# Mutating an antibody Fv against a bacterial DUF3501 domain-containing protein

Target, a bacterial DUF3501 domain-containing protein: MLERQDLLTLEEYAEKRSSIRQETIQVKKLREVHLGEHIRMIFENKQTVQYQVQEMLRIEKIFESSEIQDELDVYNALVPNGANLKATMMIEYSDVAERIVALTELIGVEKSIYFQVGNHEKAFPICNEDLERETDVKTSAVHFMRFEFTQEMIDDFIAGSTIKVGSTHPNYDYEMTLDTESQKVLSGDFTS

Starting Fv, with heavy (HC) and light (LC) chains each numbered sequentially: VH: QVQLVQSGAEVKKPGASVKVSCKAFGYNFTKRNIHWVRQAPGQGLEWVGWILTSTGYTRYAQKFQGRVTMTRDTSISTAYMELSRLRSDDTAVYYCARLDLENKKLAASWGQGTMVTVSS VL: DIQMTQSPSSVSASVGDRVTIACQASQYIDDYLNWYQQRPGKAPQLLIYAAKYLGSGVPSRFSGSGSGTDFTLTINSLQPEDFATYYCQQFGPYLWTFGGGTKLEIK

A model of the two together, with the target as the first chain:
Amino acid sequence: MLERQDLLTLEEYAEKRSSIRQETIQVKKLREVHLGEHIRMIFENKQTVQYQVQEMLRIEKIFESSEIQDELDVYNALVPNGANLKATMMIEYSDVAERIVALTELIGVEKSIYFQVGNHEKAFPICNEDLERETDVKTSAVHFMRFEFTQEMIDDFIAGSTIKVGSTHPNYDYEMTLDTESQKVLSGDFTS
Amino acid sequence: QVQLVQSGAEVKKPGASVKVSCKAFGYNFTKRNIHWVRQAPGQGLEWVGWILTSTGYTRYAQKFQGRVTMTRDTSISTAYMELSRLRSDDTAVYYCARLDLENKKLAASWGQGTMVTVSS
Amino acid sequence: DIQMTQSPSSVSASVGDRVTIACQASQYIDDYLNWYQQRPGKAPQLLIYAAKYLGSGVPSRFSGSGSGTDFTLTINSLQPEDFATYYCQQFGPYLWTFGGGTKLEIK
Repeated sequence: MLERQDLLTLEEYAEKRSSIRQETIQVKKLREVHLGEHIRMIFENKQTVQYQVQEMLRIEKIFESSEIQDELDVYNALVPNGANLKATMMIEYSDVAERIVALTELIGVEKSIYFQVGNHEKAFPICNEDLERETDVKTSAVHFMRFEFTQEMIDDFIAGSTIKVGSTHPNYDYEMTLDTESQKVLSGDFTS
Repeated sequence: QVQLVQSGAEVKKPGASVKVSCKAFGYNFTKRNIHWVRQAPGQGLEWVGWILTSTGYTRYAQKFQGRVTMTRDTSISTAYMELSRLRSDDTAVYYCARLDLENKKLAASWGQGTMVTVSS
Repeated sequence: DIQMTQSPSSVSASVGDRVTIACQASQYIDDYLNWYQQRPGKAPQLLIYAAKYLGSGVPSRFSGSGSGTDFTLTINSLQPEDFATYYCQQFGPYLWTFGGGTKLEIK
């Protein structure tokens, strides 16, 4: 979890922003998983969430202690807890007409994404946990996902068992093997 | 040449049910949602709901929850809309519709409409 | 649900005129808005998708603009075949909502 002492002051952040941004971009590249041509997932960690918090504080000019803590409390929901992975999923189409059709065809695809660690059962995510009831008509190419893992799955994930990432959606039937570097990086989100 | 062909006009009594069919031609039926839209005489368009033809998953407008059921039969590329406990204000033309690409632009295909008349 | 409000409810105009029709969403919908034309006794036809893009086969005298909550349809140099009812429509993968319509009549 992010704590207040993890954050740079606005002045410190302004001085270091360019290097922090570049470093965060490199971290995100290693935490990015592409499933097919049109689904990209970025797996959040403490560092990527801290960057988001510090950008929010800068843009909104938030410097009061209680307001900063309010932002931390909100953004800590995106930080993995040691037994899960948390991702932002994006459905990406450069052509507007293709996007419109695809978003209607891919209804529920976010719930159909899975991890499979070795021969364990597929782990499907809990999606969009904080959606309000008044937003049921919104279209979204961005989804928030939480994958929960048993201790046995975590142990095998860390030990280098084959990891499959895929979708069971009839209109997006893809599966890929997570590369070894990405597996090692994502293993860092678990506590053993 | 995408085509949606609907069943013929129906006359019903209040309290009855109606089931309208929409047969699809010229595309892969399971690749696109089917929407149902109605229009009462002299009135505007009203969305009823949609069905994902690949899975059978549905969403209905709140006004129709509990009275409408949408289904499909993928073996004959046909979607259905059933509306129960009919009342006189359900009198309308019922359309099925689908969005797809034509020449890299969005296009809508509509059925010819099915007039449902509810009268005592 | 999202409410879509069109104005005016009707407009009279002459061939060659320029007409604008407004549509307002009750909440932010980005550019997820289509425009349809419906001639009497016919099914609707898609005119504009994603607020500003012409649908397949739609003449260039039609244009759309707006984002967020406020949208307009513009018809330049009205033709006789343009006398119809026009609907805006919020769309998404989960739910559609139509505006009440604007009837365009010959003066």

Every structure and binding effect described here was predicted by computation, not measured.

1. Variant HC D100E behaved as a binder equivalent to the starting design in predicted affinity, and was not kept. Both side chains only grazed target V101 from CDR-H3, so lengthening the acid by one methylene apparently offered nothing new.

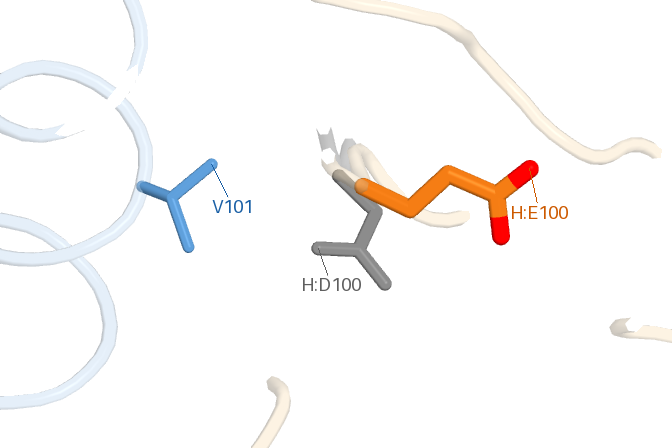
HC D100E near target V101, with the old side chain gray, the new one orange and the target blue. Throughout, dashed lines are the polar contacts of just the one model drawn; a bond that most other predictions lack is treated as absent in the text.

2. With HC R32N, HC L52S, LC Y28W and LC P93M, the binder was predicted to bind less avidly. HC R32 had rested against target V101 and E105, while HC L52, LC Y28 and LC P93 had made only light contact. The variant could not be placed reliably, so its contacts were unknown and no single mutation could be blamed.

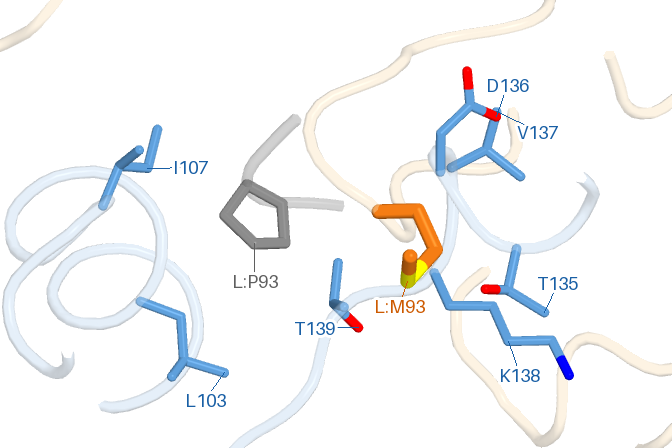
LC P93M, overlaid on the earlier design's pose, with target L103, I107 and T135 through T139.

3. The predicted affinity for HC W50S, HC L99D, LC Y28L and LC L95H was classed as compromised. HC W50 had packed against target I107, and HC L99 had brushed target I100 and V101. No dependable pose emerged, but removing an aromatic ring and placing a charge beside these nonpolar residues were both plausible costs.

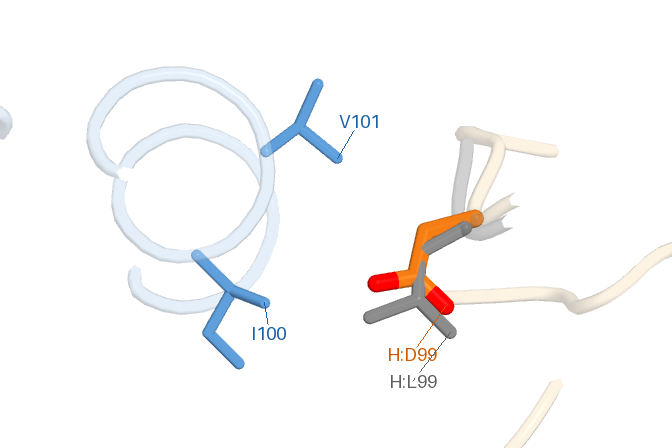
HC L99D with target I100 and V101.

4. In silico, the affinity of the variant with HC N103D, LC D31N, LC F91M and LC Y94G declined relative to the running best. LC D31 had formed a salt bridge with target R99, and in CDR-L3, F91 and Y94 had covered target I100 and I107, respectively. Losing the charge or either ring could have mattered, although the new binding geometry was uncertain.

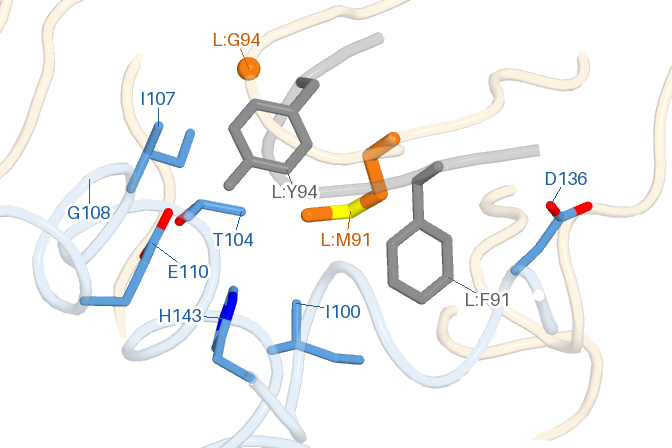
LC Y94G and LC F91M with target residues including I100, T104 and I107.

5. With HC D100P and LC Q27N, the modelled complex seemed far more loosely bound. The original residues had only skimmed target V101 and V137, respectively, and the variant had no reliable pose, so contacts did not explain the drop. Proline may have distorted the CDR-H3 backbone, but it was not tested alone.

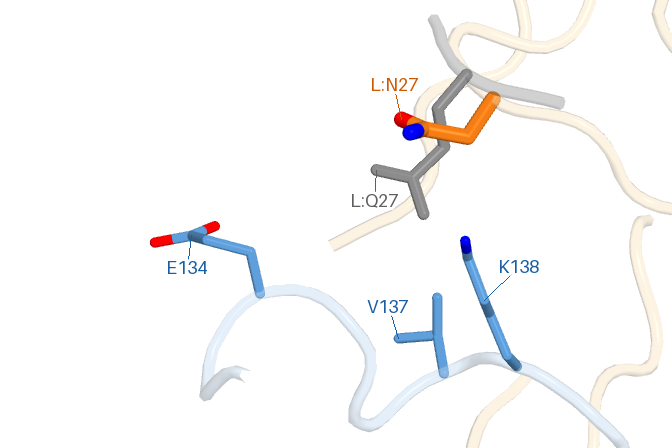
LC Q27N, overlaid on the earlier design's pose, with target E134, V137 and K138.

6. The variant with HC K105V, LC Y32T, LC P93F and LC Y94W behaved as a compromised binder in the prediction. LC Y32 had lain against target L103, and LC Y94 against target I107; the other two residues had made glancing contact. Two enlarged neighbours may have crowded CDR-L3, though no trustworthy pose was available to show it.

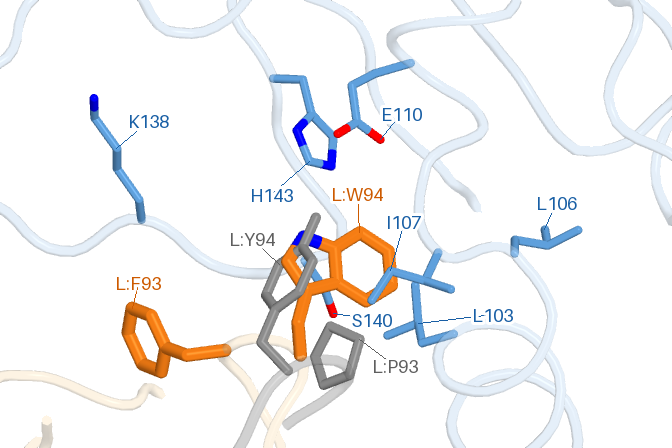
LC Y94W and LC P93F with target residues including L103, I107 and S140.

7. With LC P93W alone, the binder was expected to bind less avidly, leaving the starting design as the running best. The proline had lightly touched target L103, T104, I107 and K138, whereas the variant's placement was uncertain. The result suggested that this CDR-L3 position needed proline's compactness or its constrained backbone.

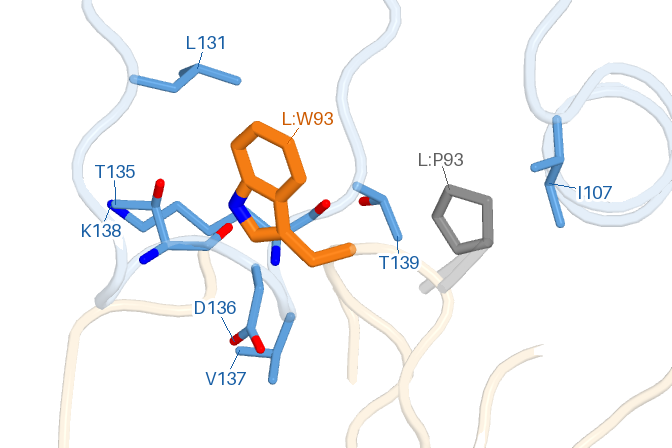
LC P93W, overlaid on the earlier design's pose, with target I107, L131 and T135 through T139.

8. The predicted affinity for HC N33L with LC Q90L was classed as improved, and both were carried forward. In CDR-H1, N33 had packed against target T104 and hydrogen-bonded to its backbone. Leucine gave up that bond but contacted both target T104 and I107, suggesting that a nonpolar side chain suited this patch. LC residue 90 grazed target V137 before and after, though neither mutation's share was isolated.

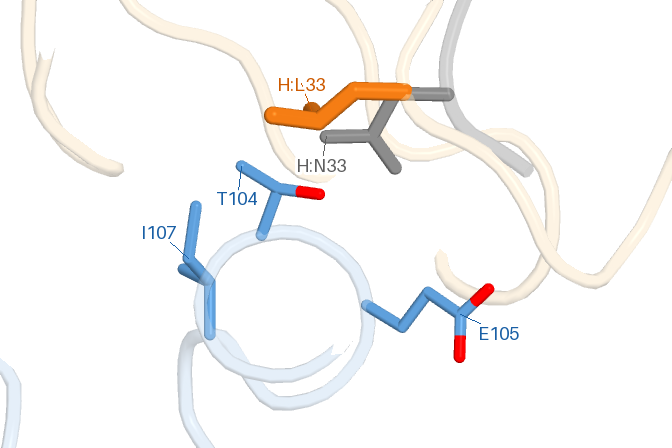
HC N33L with target T104, E105 and I107.

9. In silico, the affinity of the variant with HC Y57E and LC Y32E was on par with the running best, which stayed unchanged. HC residue 57 skimmed target I107 and G108 in either form. LC Y32, which by now leaned on target V137, gave way to a glutamate that just reached target T139. Neither ring therefore appeared essential.

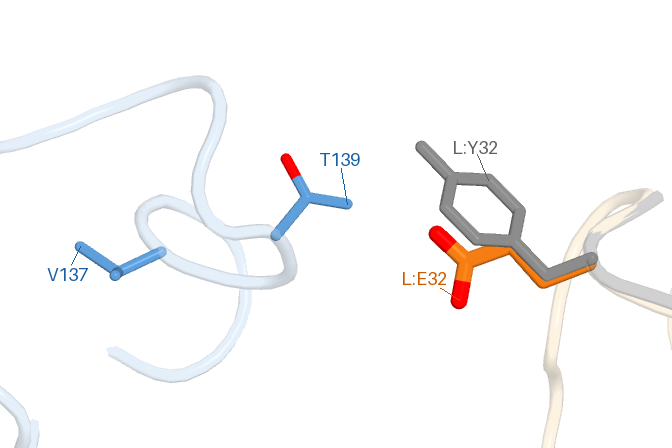
LC Y32E with target V137 and T139.

10. With HC S54A, G56D, Y57E and N103D, the modelled complex seemed more tightly bound, and all four were kept. In CDR-H2, A54 retained serine's packing against target P170 but lost its hydrogen bond to target N171, which bonded to the HC K31 backbone instead. Neither aspartate made lasting contact, HC E57 sat near the like-charged target E134, and HC R32 lost its packing against target V101. These mixed changes did not clearly explain the gain.

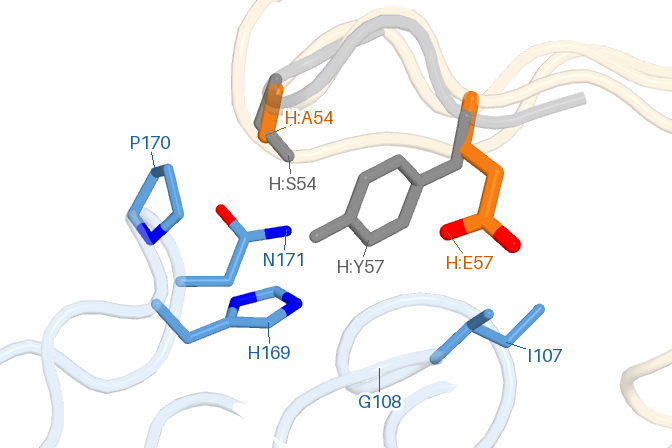
HC S54A and HC Y57E with target I107, G108, H169, P170 and N171.

11. The variant with HC L52N and LC P93W behaved as a severely compromised binder in the prediction. HC residue 52 exchanged packing against target E105 for a hydrogen bond to the target I107 backbone. LC P93 had by now nestled against target L103, T104, I107 and S140; tryptophan spread further, reaching target I91, L106, T139 and H143. HC R32 regained target V101, but HC K31 lost its bond to target N171, and LC Y94 left target S140. Either mutation may have disturbed the surrounding fit.

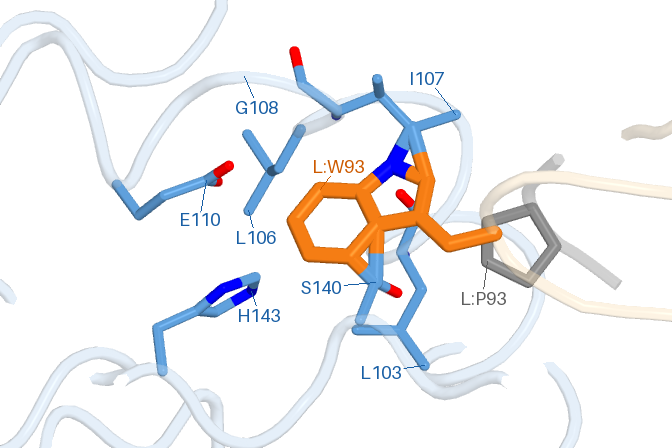
LC P93W with target residues including L103, L106, I107, S140 and H143.

12. With HC N28G, the binder was predicted to bind more avidly, and it became the running best. Neither residue at this CDR-H1 position made steady contact with the target, but nearby HC R32 shifted its packing from target E105 to V101, while retaining a salt bridge to E105. The benefit was presumably indirect, perhaps because glycine's backbone freedom let the loop settle differently.

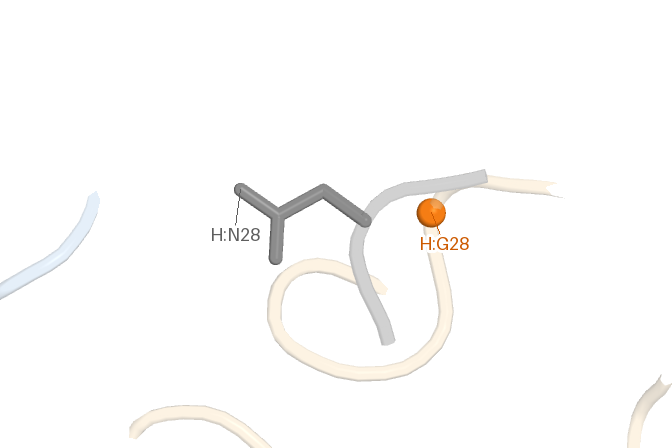
HC N28G, with no target residue close enough to be drawn.

13. The predicted affinity for LC F91Y was classed as unaltered, and the mutation was not kept. Both rings rested on target I100, which also gained a contact from LC Y49. The shared aromatic ring probably did the work, with the added hydroxyl merely tolerated.

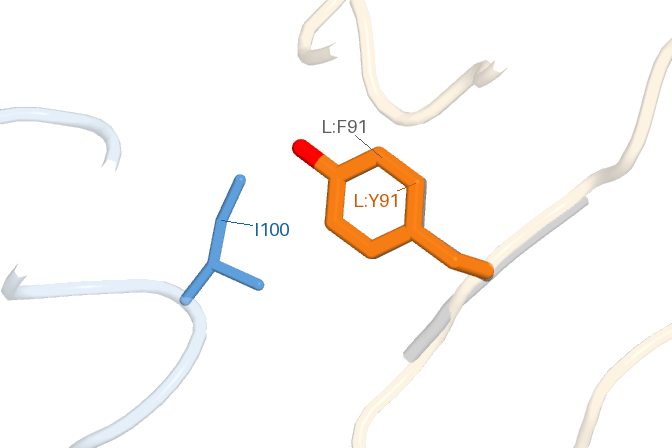
LC F91Y with target I100.

14. In silico, the HC L52I variant's affinity declined sharply relative to the running best. Leucine had packed against target E105, whereas isoleucine met target I107. HC K31 also lost its packing against target N171, as did HC T55 against target H169. Because the two side chains are nonpolar isomers, shape was the likely cause: branching nearer the backbone may have shifted CDR-H2 and its neighbours.

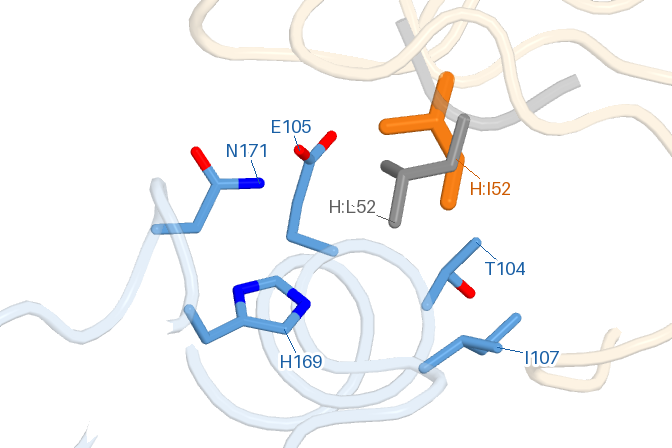
HC L52I with target T104, E105, I107, H169 and N171.

15. With HC L52R, the modelled complex seemed far more loosely bound. Arginine replaced leucine's packing with a salt bridge to target E105 and hydrogen bonds to the backbone of target E105 and I107. Other contacts appeared too, including a salt bridge from LC D31 to target R99. However, HC R32 lost its own salt bridge to target E105, and HC K31 lost its hold on target N171. The new polar bonds apparently could not repay the displaced contacts and the cost of stripping water from a charge.

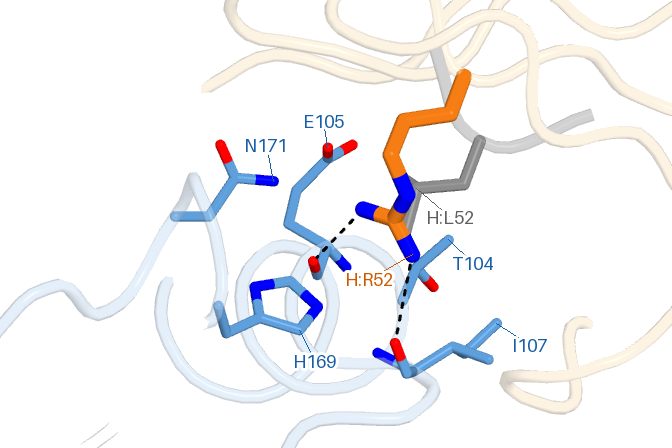
HC L52R with target T104, E105, I107, H169 and N171.

The best design overall came from step 12 and was predicted to bind far better than the start. It carried HC N28G, N33L, S54A, G56D, Y57E and N103D, together with LC Q90L.

Final sequence: VH: QVQLVQSGAEVKKPGASVKVSCKAFGYGFTKRLIHWVRQAPGQGLEWVGWILTATDETRYAQKFQGRVTMTRDTSISTAYMELSRLRSDDTAVYYCARLDLEDKKLAASWGQGTMVTVSS VL: DIQMTQSPSSVSASVGDRVTIACQASQYIDDYLNWYQQRPGKAPQLLIYAAKYLGSGVPSRFSGSGSGTDFTLTINSLQPEDFATYYCQLFGPYLWTFGGGTKLEIK

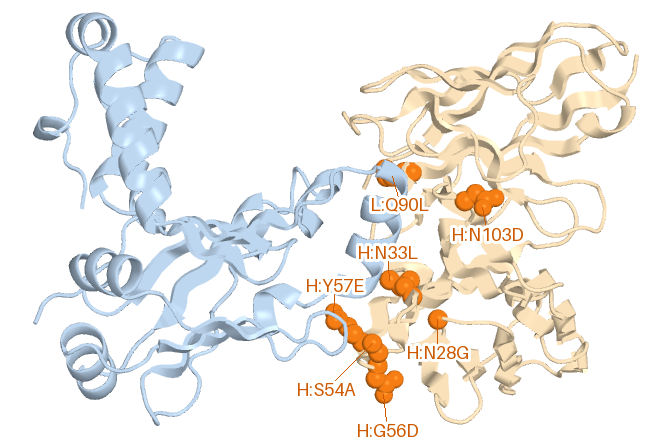
The whole final complex, with the target pale blue, the binder pale orange and side chains that differ from the start as orange spheres.

Against this target, the predictions favored nonpolar and aromatic side chains along the largely helical stretch from V96 to I107. In the confidently modelled final interface, LC Y49, LC Y53 and HC L101 covered the V96 end, while HC L106 and LC F91 met target I100. HC L33, HC W50, LC P93 and LC Y94 gathered around target T104 and I107, and LC I29, Y32 and L90 packed against target V137. Polar anchors completed the site: HC R32 paired with target E105, and the HC K31 backbone bonded to target N171, near where HC T55 rested on target H169 and P170.

Single mutations gave the clearest predicted preferences: leucine at HC 52, proline over tryptophan at LC 93, glycine over asparagine at HC 28, and either phenylalanine or tyrosine at LC 91. Leucine at HC 33 and LC 90, alanine at HC 54 and the added acids were favored only as parts of combinations. The predictions argued against bulk at LC 93, against even a conservative replacement of HC L52 and, less certainly, against proline at HC 100. They also disfavored gaining new contacts at the expense of those between HC K31 and target N171.